# Mutating a minibinder against a DUF1488 family protein

The target is a DUF1488 family protein from Sphingomonas.

Target sequence: MASSLVIDQNSLTDNDRERQVEFTAEIDGDDRDFAVKYAVLKELSGDEPEDDALELFERFSDEIVDVCAEAAMKKPSASLIVIDEGDLE

Starting binder: MNPRQRIIVREVIRRITKIIRRVIRRLRRRGLGTVRDVVRYFYERYRYRIGIDFDIFYELLRDTVERHLQ

In silico complex, binder last:
């Protein structure tokens, strides 16, 4: 059974300087911090984010949540889980 | 399809192939496992880029989806 990941919508932030979308999510009762690189959004959508990173994030949120949940299981002690396009596999 | 559409569709199929196993796994947990269910999932997410109707998209993806449902 896959872990459920629930994004804290109030934490969702577009960090254009670092070229990533950042958020906190609850996994099995624990809060974990994530950064999803813009390269992930580009690889999923085919479009470089241009002030629409959060829209692209939402459009592909099912895929992003899956990848984040897998990454969190592989890195149980990481304080920040960074997702790049290689994590899409 | 014109040549530009062919390029766009090929790139979309490449992106789909990268994630299709995760999508199928997720859809099956929701009781959705037909070829049409999988194609509709992808159509709704990529229709903004490709501008072709569902029936054409279905025929383009059918074989790929069938291989991954096996």

All structures and binding changes here are computed predictions, unconfirmed by measurement.

## 1. N2S

Q: Binder N2 sits in a loop and makes no lasting contact with the target. Does N2S make the binder–target association less stable?

A: No, predicted stability is about the same. S2 also stays out of the interface, which probably explains why. The starting design remains the baseline, the best design so far and the parent of each new mutant.

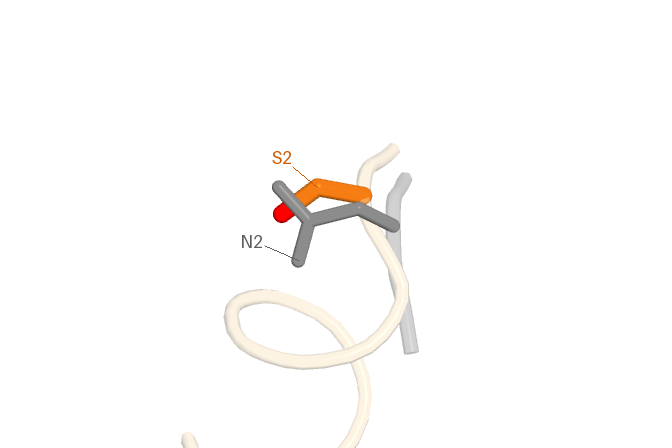
Binder mutation N2S, with the old side chain gray and the new one orange; target residues, blue in close-ups, are too distant to appear here. Only one of the repeated predictions is pictured each time, with dashes for its possible hydrogen bonds; the text counts only contacts that most of the models share.

## 2. R22L and Y41F

Q: Binder R22, in helix 1, forms a salt bridge with target E70 and a hydrogen bond to the backbone of target L88. Binder Y41, in helix 2, hydrogen-bonds to target E63. What happens to binding in the R22L/Y41F mutant?

A: It is predicted to fall sharply, and the baseline stands. The mutant cannot be placed reliably on the target. Neither new side chain can form those polar bonds, so either loss could be responsible.

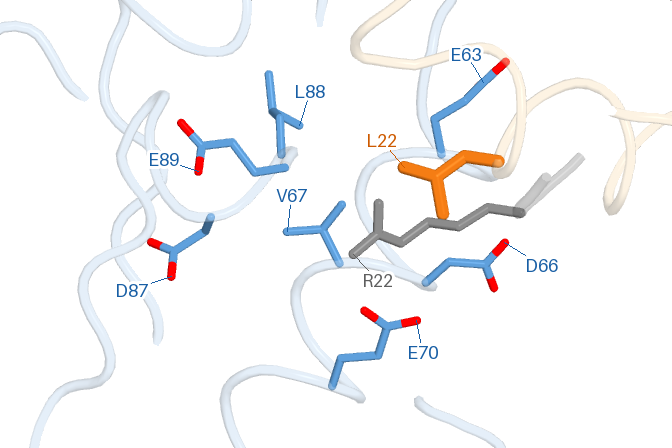
Binder R22L near target D66, E70 and L88.

## 3. R22Y, R25F, Y48H and R49H

Q: Binder R22 engages target E70 and L88, while binder R25 has no regular partner. In helix 2, Y48 hydrogen-bonds to target S45 and D47 and rests against target R59. Binder R49 bonds to the target's S45–G46 backbone and pairs with its D47. How does R22Y/R25F/Y48H/R49H compare with the baseline?

A: It is predicted to underperform badly and is discarded. With no trustworthy docked structure, its contacts are unknown. Removing three arginines plausibly weakens attraction to this acidic surface.

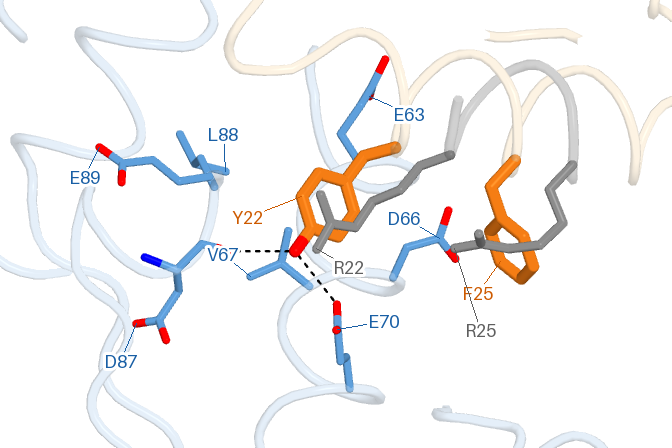
Binder R22Y and R25F near target D66, E70 and D87.

## 4. R15E and R45Q

Q: Binder R15, in helix 1, hydrogen-bonds to the target's E43 backbone and lies against its G46. Binder R45, in helix 2, salt-bridges to target D62. Does R15E/R45Q make the association less stable?

A: Yes, the modelled association is far less stable, and the baseline stays. The binder's placement becomes uncertain. Repulsion between the new glutamate and target E43 is one possible cause, although R45Q may contribute.

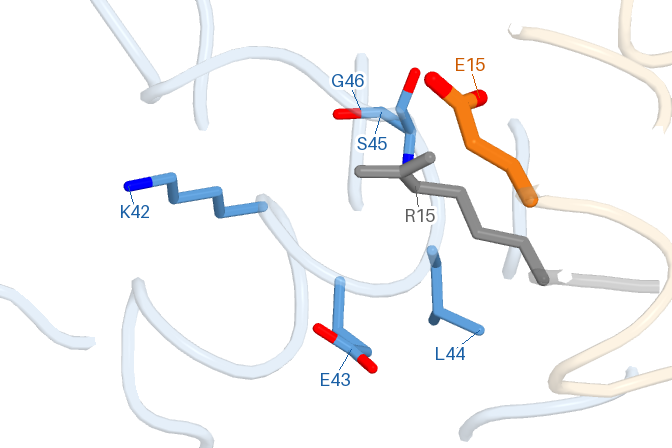
Binder R15E beside target E43 and G46.

## 5. R22M and Y48R

Q: Binder R22 holds target E70 and L88, and binder Y48 contacts target S45, D47 and R59. What happens to binding in the R22M/Y48R mutant?

A: Predicted binding goes down, so neither mutation is kept. No dependable binding geometry emerges. Net charge is unchanged, which suggests that the location of charges, or the shape of these side chains, also matters.

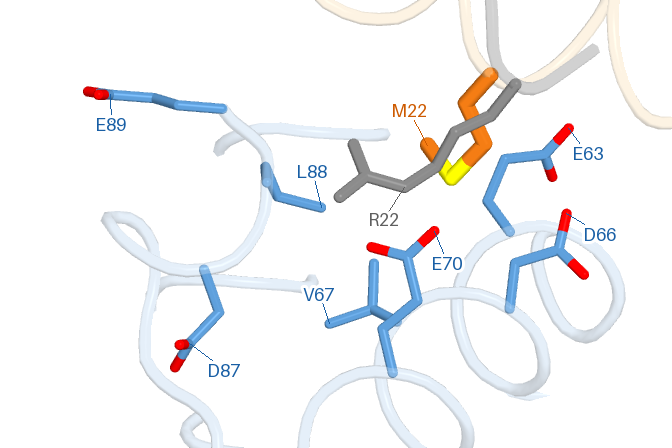
Binder R22M near target V67, E70 and L88.

## 6. R14H, R15M, Y48Q and R49S

Q: Binder R14, in helix 1, salt-bridges to target E43, and binder R15 touches target E43 and G46. Binder Y48 and R49 together cover target S45–D47 and R59. How does R14H/R15M/Y48Q/R49S fare against the baseline?

A: It is expected to underperform and is set aside. Binder M15 lies against target S45 and G46, and binder Q48 hydrogen-bonds to target R59, but H14 and S49 let go of the target. The lost salt bridges may outweigh a new one between binder R22 and target D66.

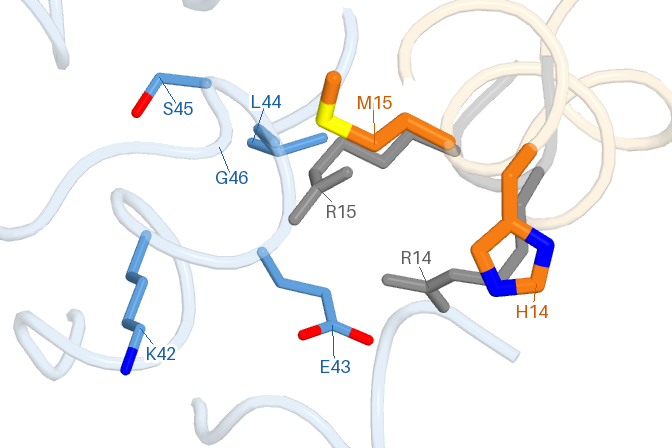
Binder R15M and R14H beside target E43, S45 and G46.

## 7. K18R and R49N

Q: Binder K18, in helix 1, leans on target E43 and pairs with its charge. Binder R49 grips target S45–D47. Does K18R/R49N destabilize the association?

A: No, computed stability is about the same, and the baseline is retained. Binder R18 salt-bridges to target E43 and E89 and bonds to the target's E85 backbone, while binder R22 settles against target D66. N49 only grazes the target, and binder Y48 loses its bond to target S45. Gains on one helix may offset losses on the other.

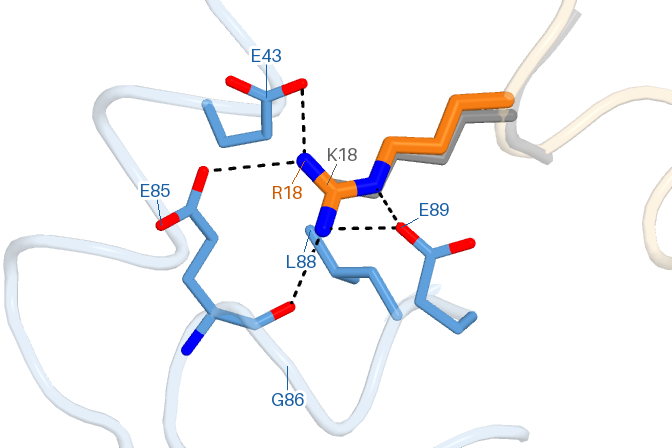
Binder K18R near target E43, E85 and E89.

## 8. R26H

Q: Binder R26, in helix 1, lies against target D62 and D66 and salt-bridges to target E63 and D66. What happens to binding in the R26H mutant?

A: It is predicted to drop steeply, so R26 stays. The modelled complex is too uncertain to show new contacts. Histidine is shorter and mostly neutral, so it probably cannot satisfy this cluster of carboxylates as arginine does.

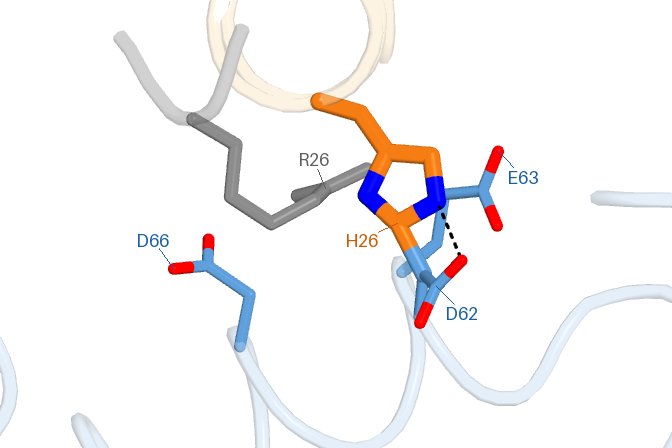
Binder R26H facing target D62, E63 and D66.

## 9. R15Y, K18R, V23A and R29Y

Q: In binder helix 1, R15 contacts target E43 and G46, K18 pairs with target E43, V23 brushes target E63, and R29 skims target A2 and D66. How does R15Y/K18R/V23A/R29Y compare with the baseline?

A: It is predicted to fall far short and is dropped. There is no reliable interface to explain the loss. K18R appears tolerated in mutant 7, so suspicion leans toward the other three mutations.

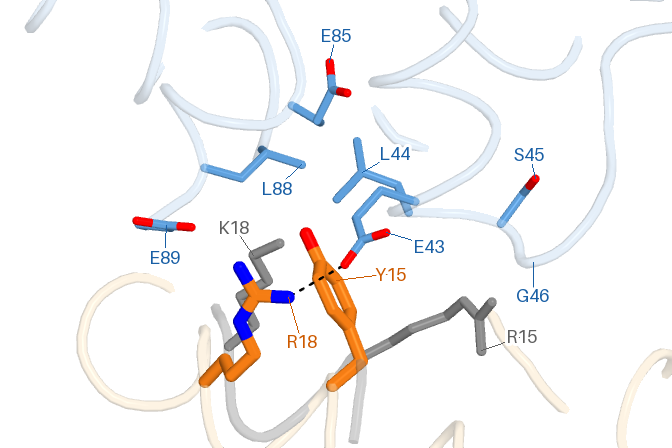
Binder R15Y and K18R near target E43, G46 and E89.

## 10. R49Y

Q: Binder R49 hydrogen-bonds to the backbone of target S45 and G46 and salt-bridges to target D47. Does R49Y make the association less stable?

A: Yes, predicted stability declines, and the baseline is unchanged. The mutant's position on the target is unclear. Tyrosine gives up the charge pair, and its rigid ring may fit poorly where the target's helix turns into a loop.

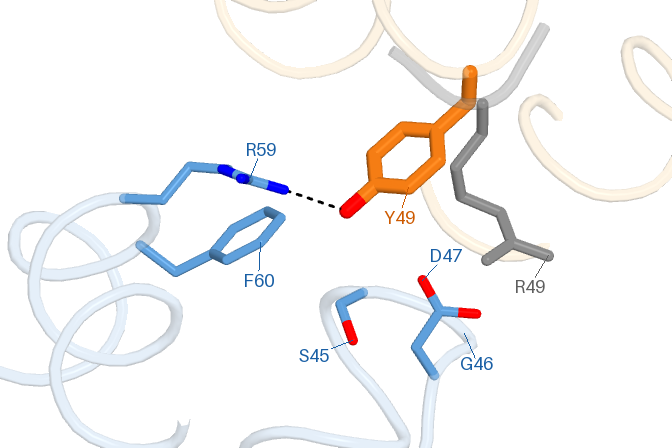
Binder R49Y near target S45, G46 and D47.

## 11. R15L

Q: Binder R15 bonds to the target's E43 backbone and rests on its G46. What happens to binding in the R15L mutant?

A: Predicted binding goes up, and this mutant becomes the baseline. Binder L15 still covers target G46 but gives up the hydrogen bond. Binder R22 gains a salt bridge to target D66, binder R26 stops packing against that residue, and binder Y48 loses its bond to target S45.

Glycine leaves the target's backbone exposed, which may suit a compact nonpolar partner. Methionine covers the same spot in mutant 6, where other mutations could mask a benefit.

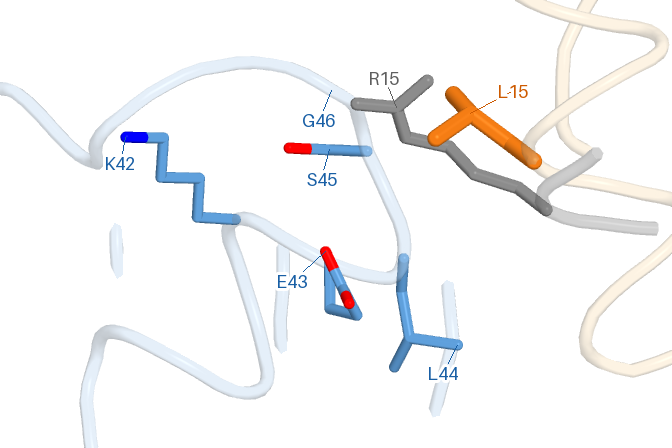
Binder R15L beside target E43, S45 and G46.

## 12. R45L and H68Y

Q: Binder R45 salt-bridges to target D62, while H68, in helix 3, has no persistent target contact. How does R45L/H68Y fare against the baseline?

A: It is predicted to outperform it by a wide margin, and both mutations carry forward. Binder L45 trades the salt bridge for packing against target F60, while Y68 stays off the interface. Shielding that aromatic ring from water is the likelier source of the gain, but an indirect effect of H68Y cannot be excluded.

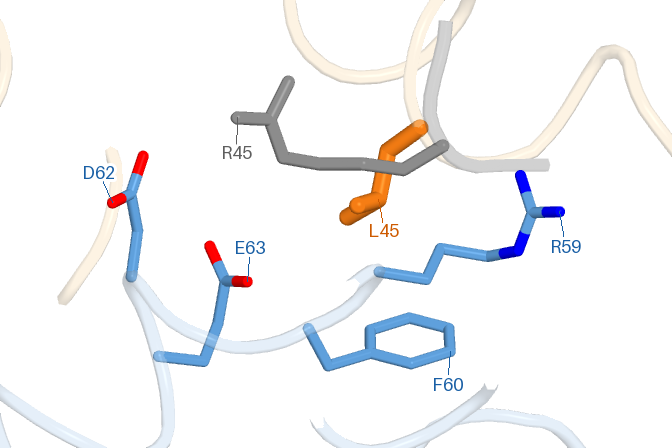
Binder R45L near target R59, F60 and D62.

## 13. D53S

Q: Binder D53 lies in a loop with no regular target partner. Does D53S destabilize the association?

A: No, modelled stability is about the same, and the baseline keeps D53. S53 finds no partner either. Removing a negative charge this far from the acidic site apparently matters little.

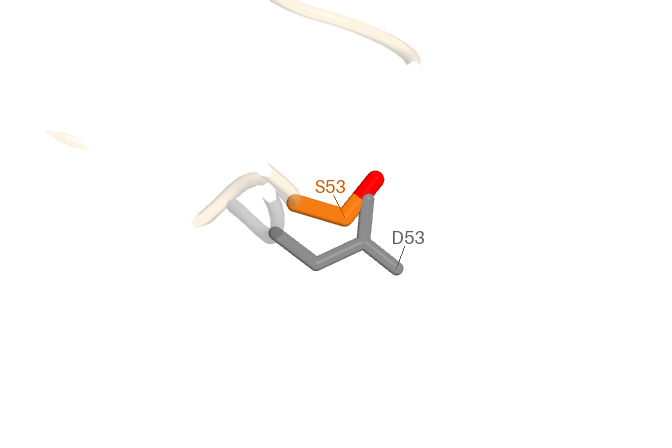
Binder D53S, with no target residue near enough to draw.

## 14. R14P, F42L, R49K and L60Q

Q: In this baseline, binder R49 bonds to the target's S45 backbone and pairs with its D47. Binder R14, F42 and L60, in helices 1, 2 and 3 respectively, have no sustained target contacts. What happens to binding in the R14P/F42L/R49K/L60Q mutant?

A: It is expected to rise, and all four mutations enter the baseline. K49 preserves both interactions, and the other three positions remain unengaged. Binder Y48 gains packing against target F60, while binder I19 loses touch with target L44. These contacts do not clearly explain the gain or single out one mutation.

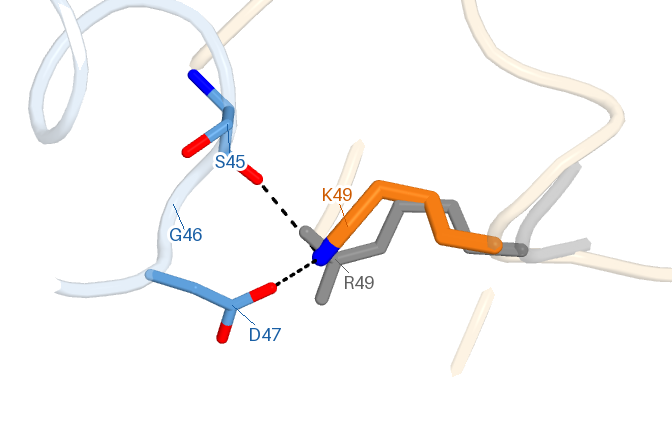
Binder R49K beside target S45, G46 and D47.

## 15. R22V and R30L

Q: Binder R22 now rests on target V67, pairs with target E70 and bonds to the target's D87–L88 backbone. Binder R30, also in helix 1, grazes target D62. How does R22V/R30L compare with the baseline?

A: It is predicted to underperform and is not kept. Binder V22 sits against target E63, D66 and V67, and L30 has no lasting contact. Among other shifts, binder R25 takes over R26's salt bridge to target D66, and binder Y48 leaves target F60. Valine's packing probably cannot replace arginine's long polar reach.

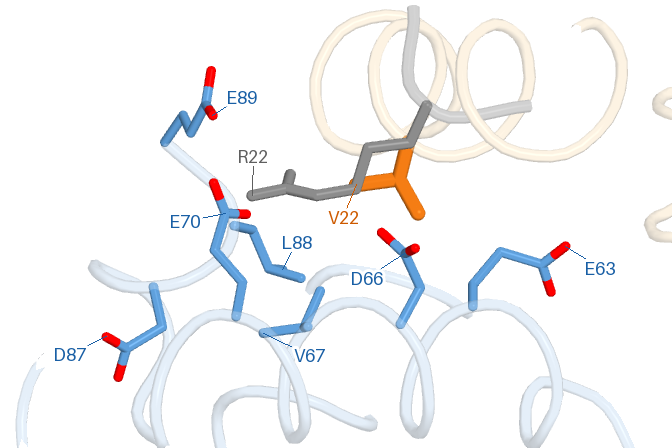
Binder R22V near target E63, D66, V67 and E70.

## 16. R26P

Q: Binder R26 still sits among target D62, E63 and D66, salt-bridging to the latter two. Does R26P make the association less stable?

A: Yes, the predicted association is much less stable, and the baseline holds. P26 no longer engages the target. Binder I19 shifts from target E63 to L44, binder R22 leans onto target E63 and D66, and binder Y48 loses target F60. Proline may distort the helix, but histidine is also very costly here, pointing to the missing arginine as the shared cause.

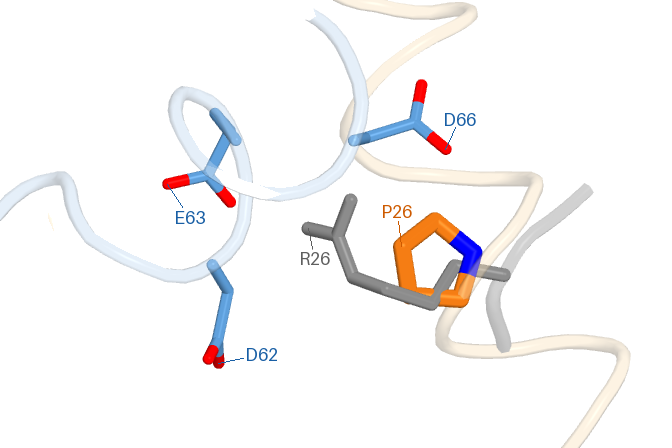
Binder R26P facing target D62, E63 and D66.

## 17. I13L, R30Q, L45K and R47Y

Q: Binder L45 nestles against target R59 and F60, with a backbone hydrogen bond to the former. Binder R30 brushes target D62, while I13 in helix 1 and R47 in helix 2 lack regular target partners. What happens to binding in the I13L/R30Q/L45K/R47Y mutant?

A: Computed binding goes down, and the baseline stays. Binder K45 salt-bridges to target D62 and E63 and bonds to the target's R59 backbone, but no longer covers its F60. The other new residues stay unengaged, and binder R22 gains a bridge to target D66. Together with mutant 12, this suggests that nonpolar packing beats charge pairing at position 45, though neither mutant isolates it.

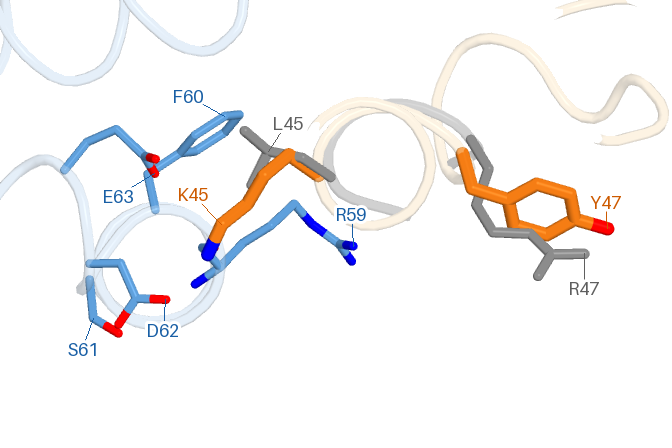
Binder L45K and R47Y near target R59, F60, D62 and E63.

## What this target wants from a binder

Mutant 14 is the best design overall, carrying R14P, R15L, F42L, R45L, R49K, L60Q and H68Y. It is predicted to bind far better than the start, with a confidently modelled interface.

Final binder: MNPRQRIIVREVIPLITKIIRRVIRRLRRRGLGTVRDVVRYLYELYRYKIGIDFDIFYEQLRDTVERYLQ

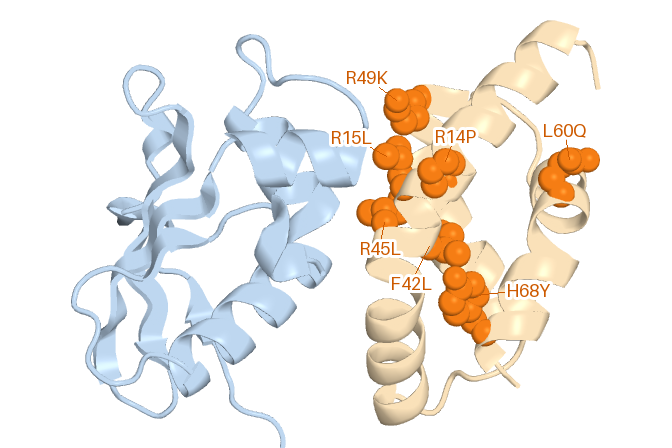
The final complex, with the target pale blue, the binder pale orange and side chains that differ from the start as orange spheres.

The predictions favor arginines on binder helix 1 facing the target's acidic residues. The clearest case is binder R26 against target D62, E63 and D66. Binder R22 reaches target E70 and the D87–L88 backbone, and every mutant replacing it does worse, though always alongside other mutations. In support, binder R25 pairs with target E70, and binder I19 and Y41 contact target E63.

The predictions also favor leucine at binder position 15, over target S45 and G46, and probably at 45, where it joins binder Y46 and Y48 around target F60. At binder position 49, lysine or arginine links the target's S45 backbone and D47.

They disfavor replacing binder R22 or R26, putting tyrosine at 49 and, less certainly, placing an acid at 15 or a positive charge at 45. Even on this acidic target, extra salt bridges do not always improve predicted binding.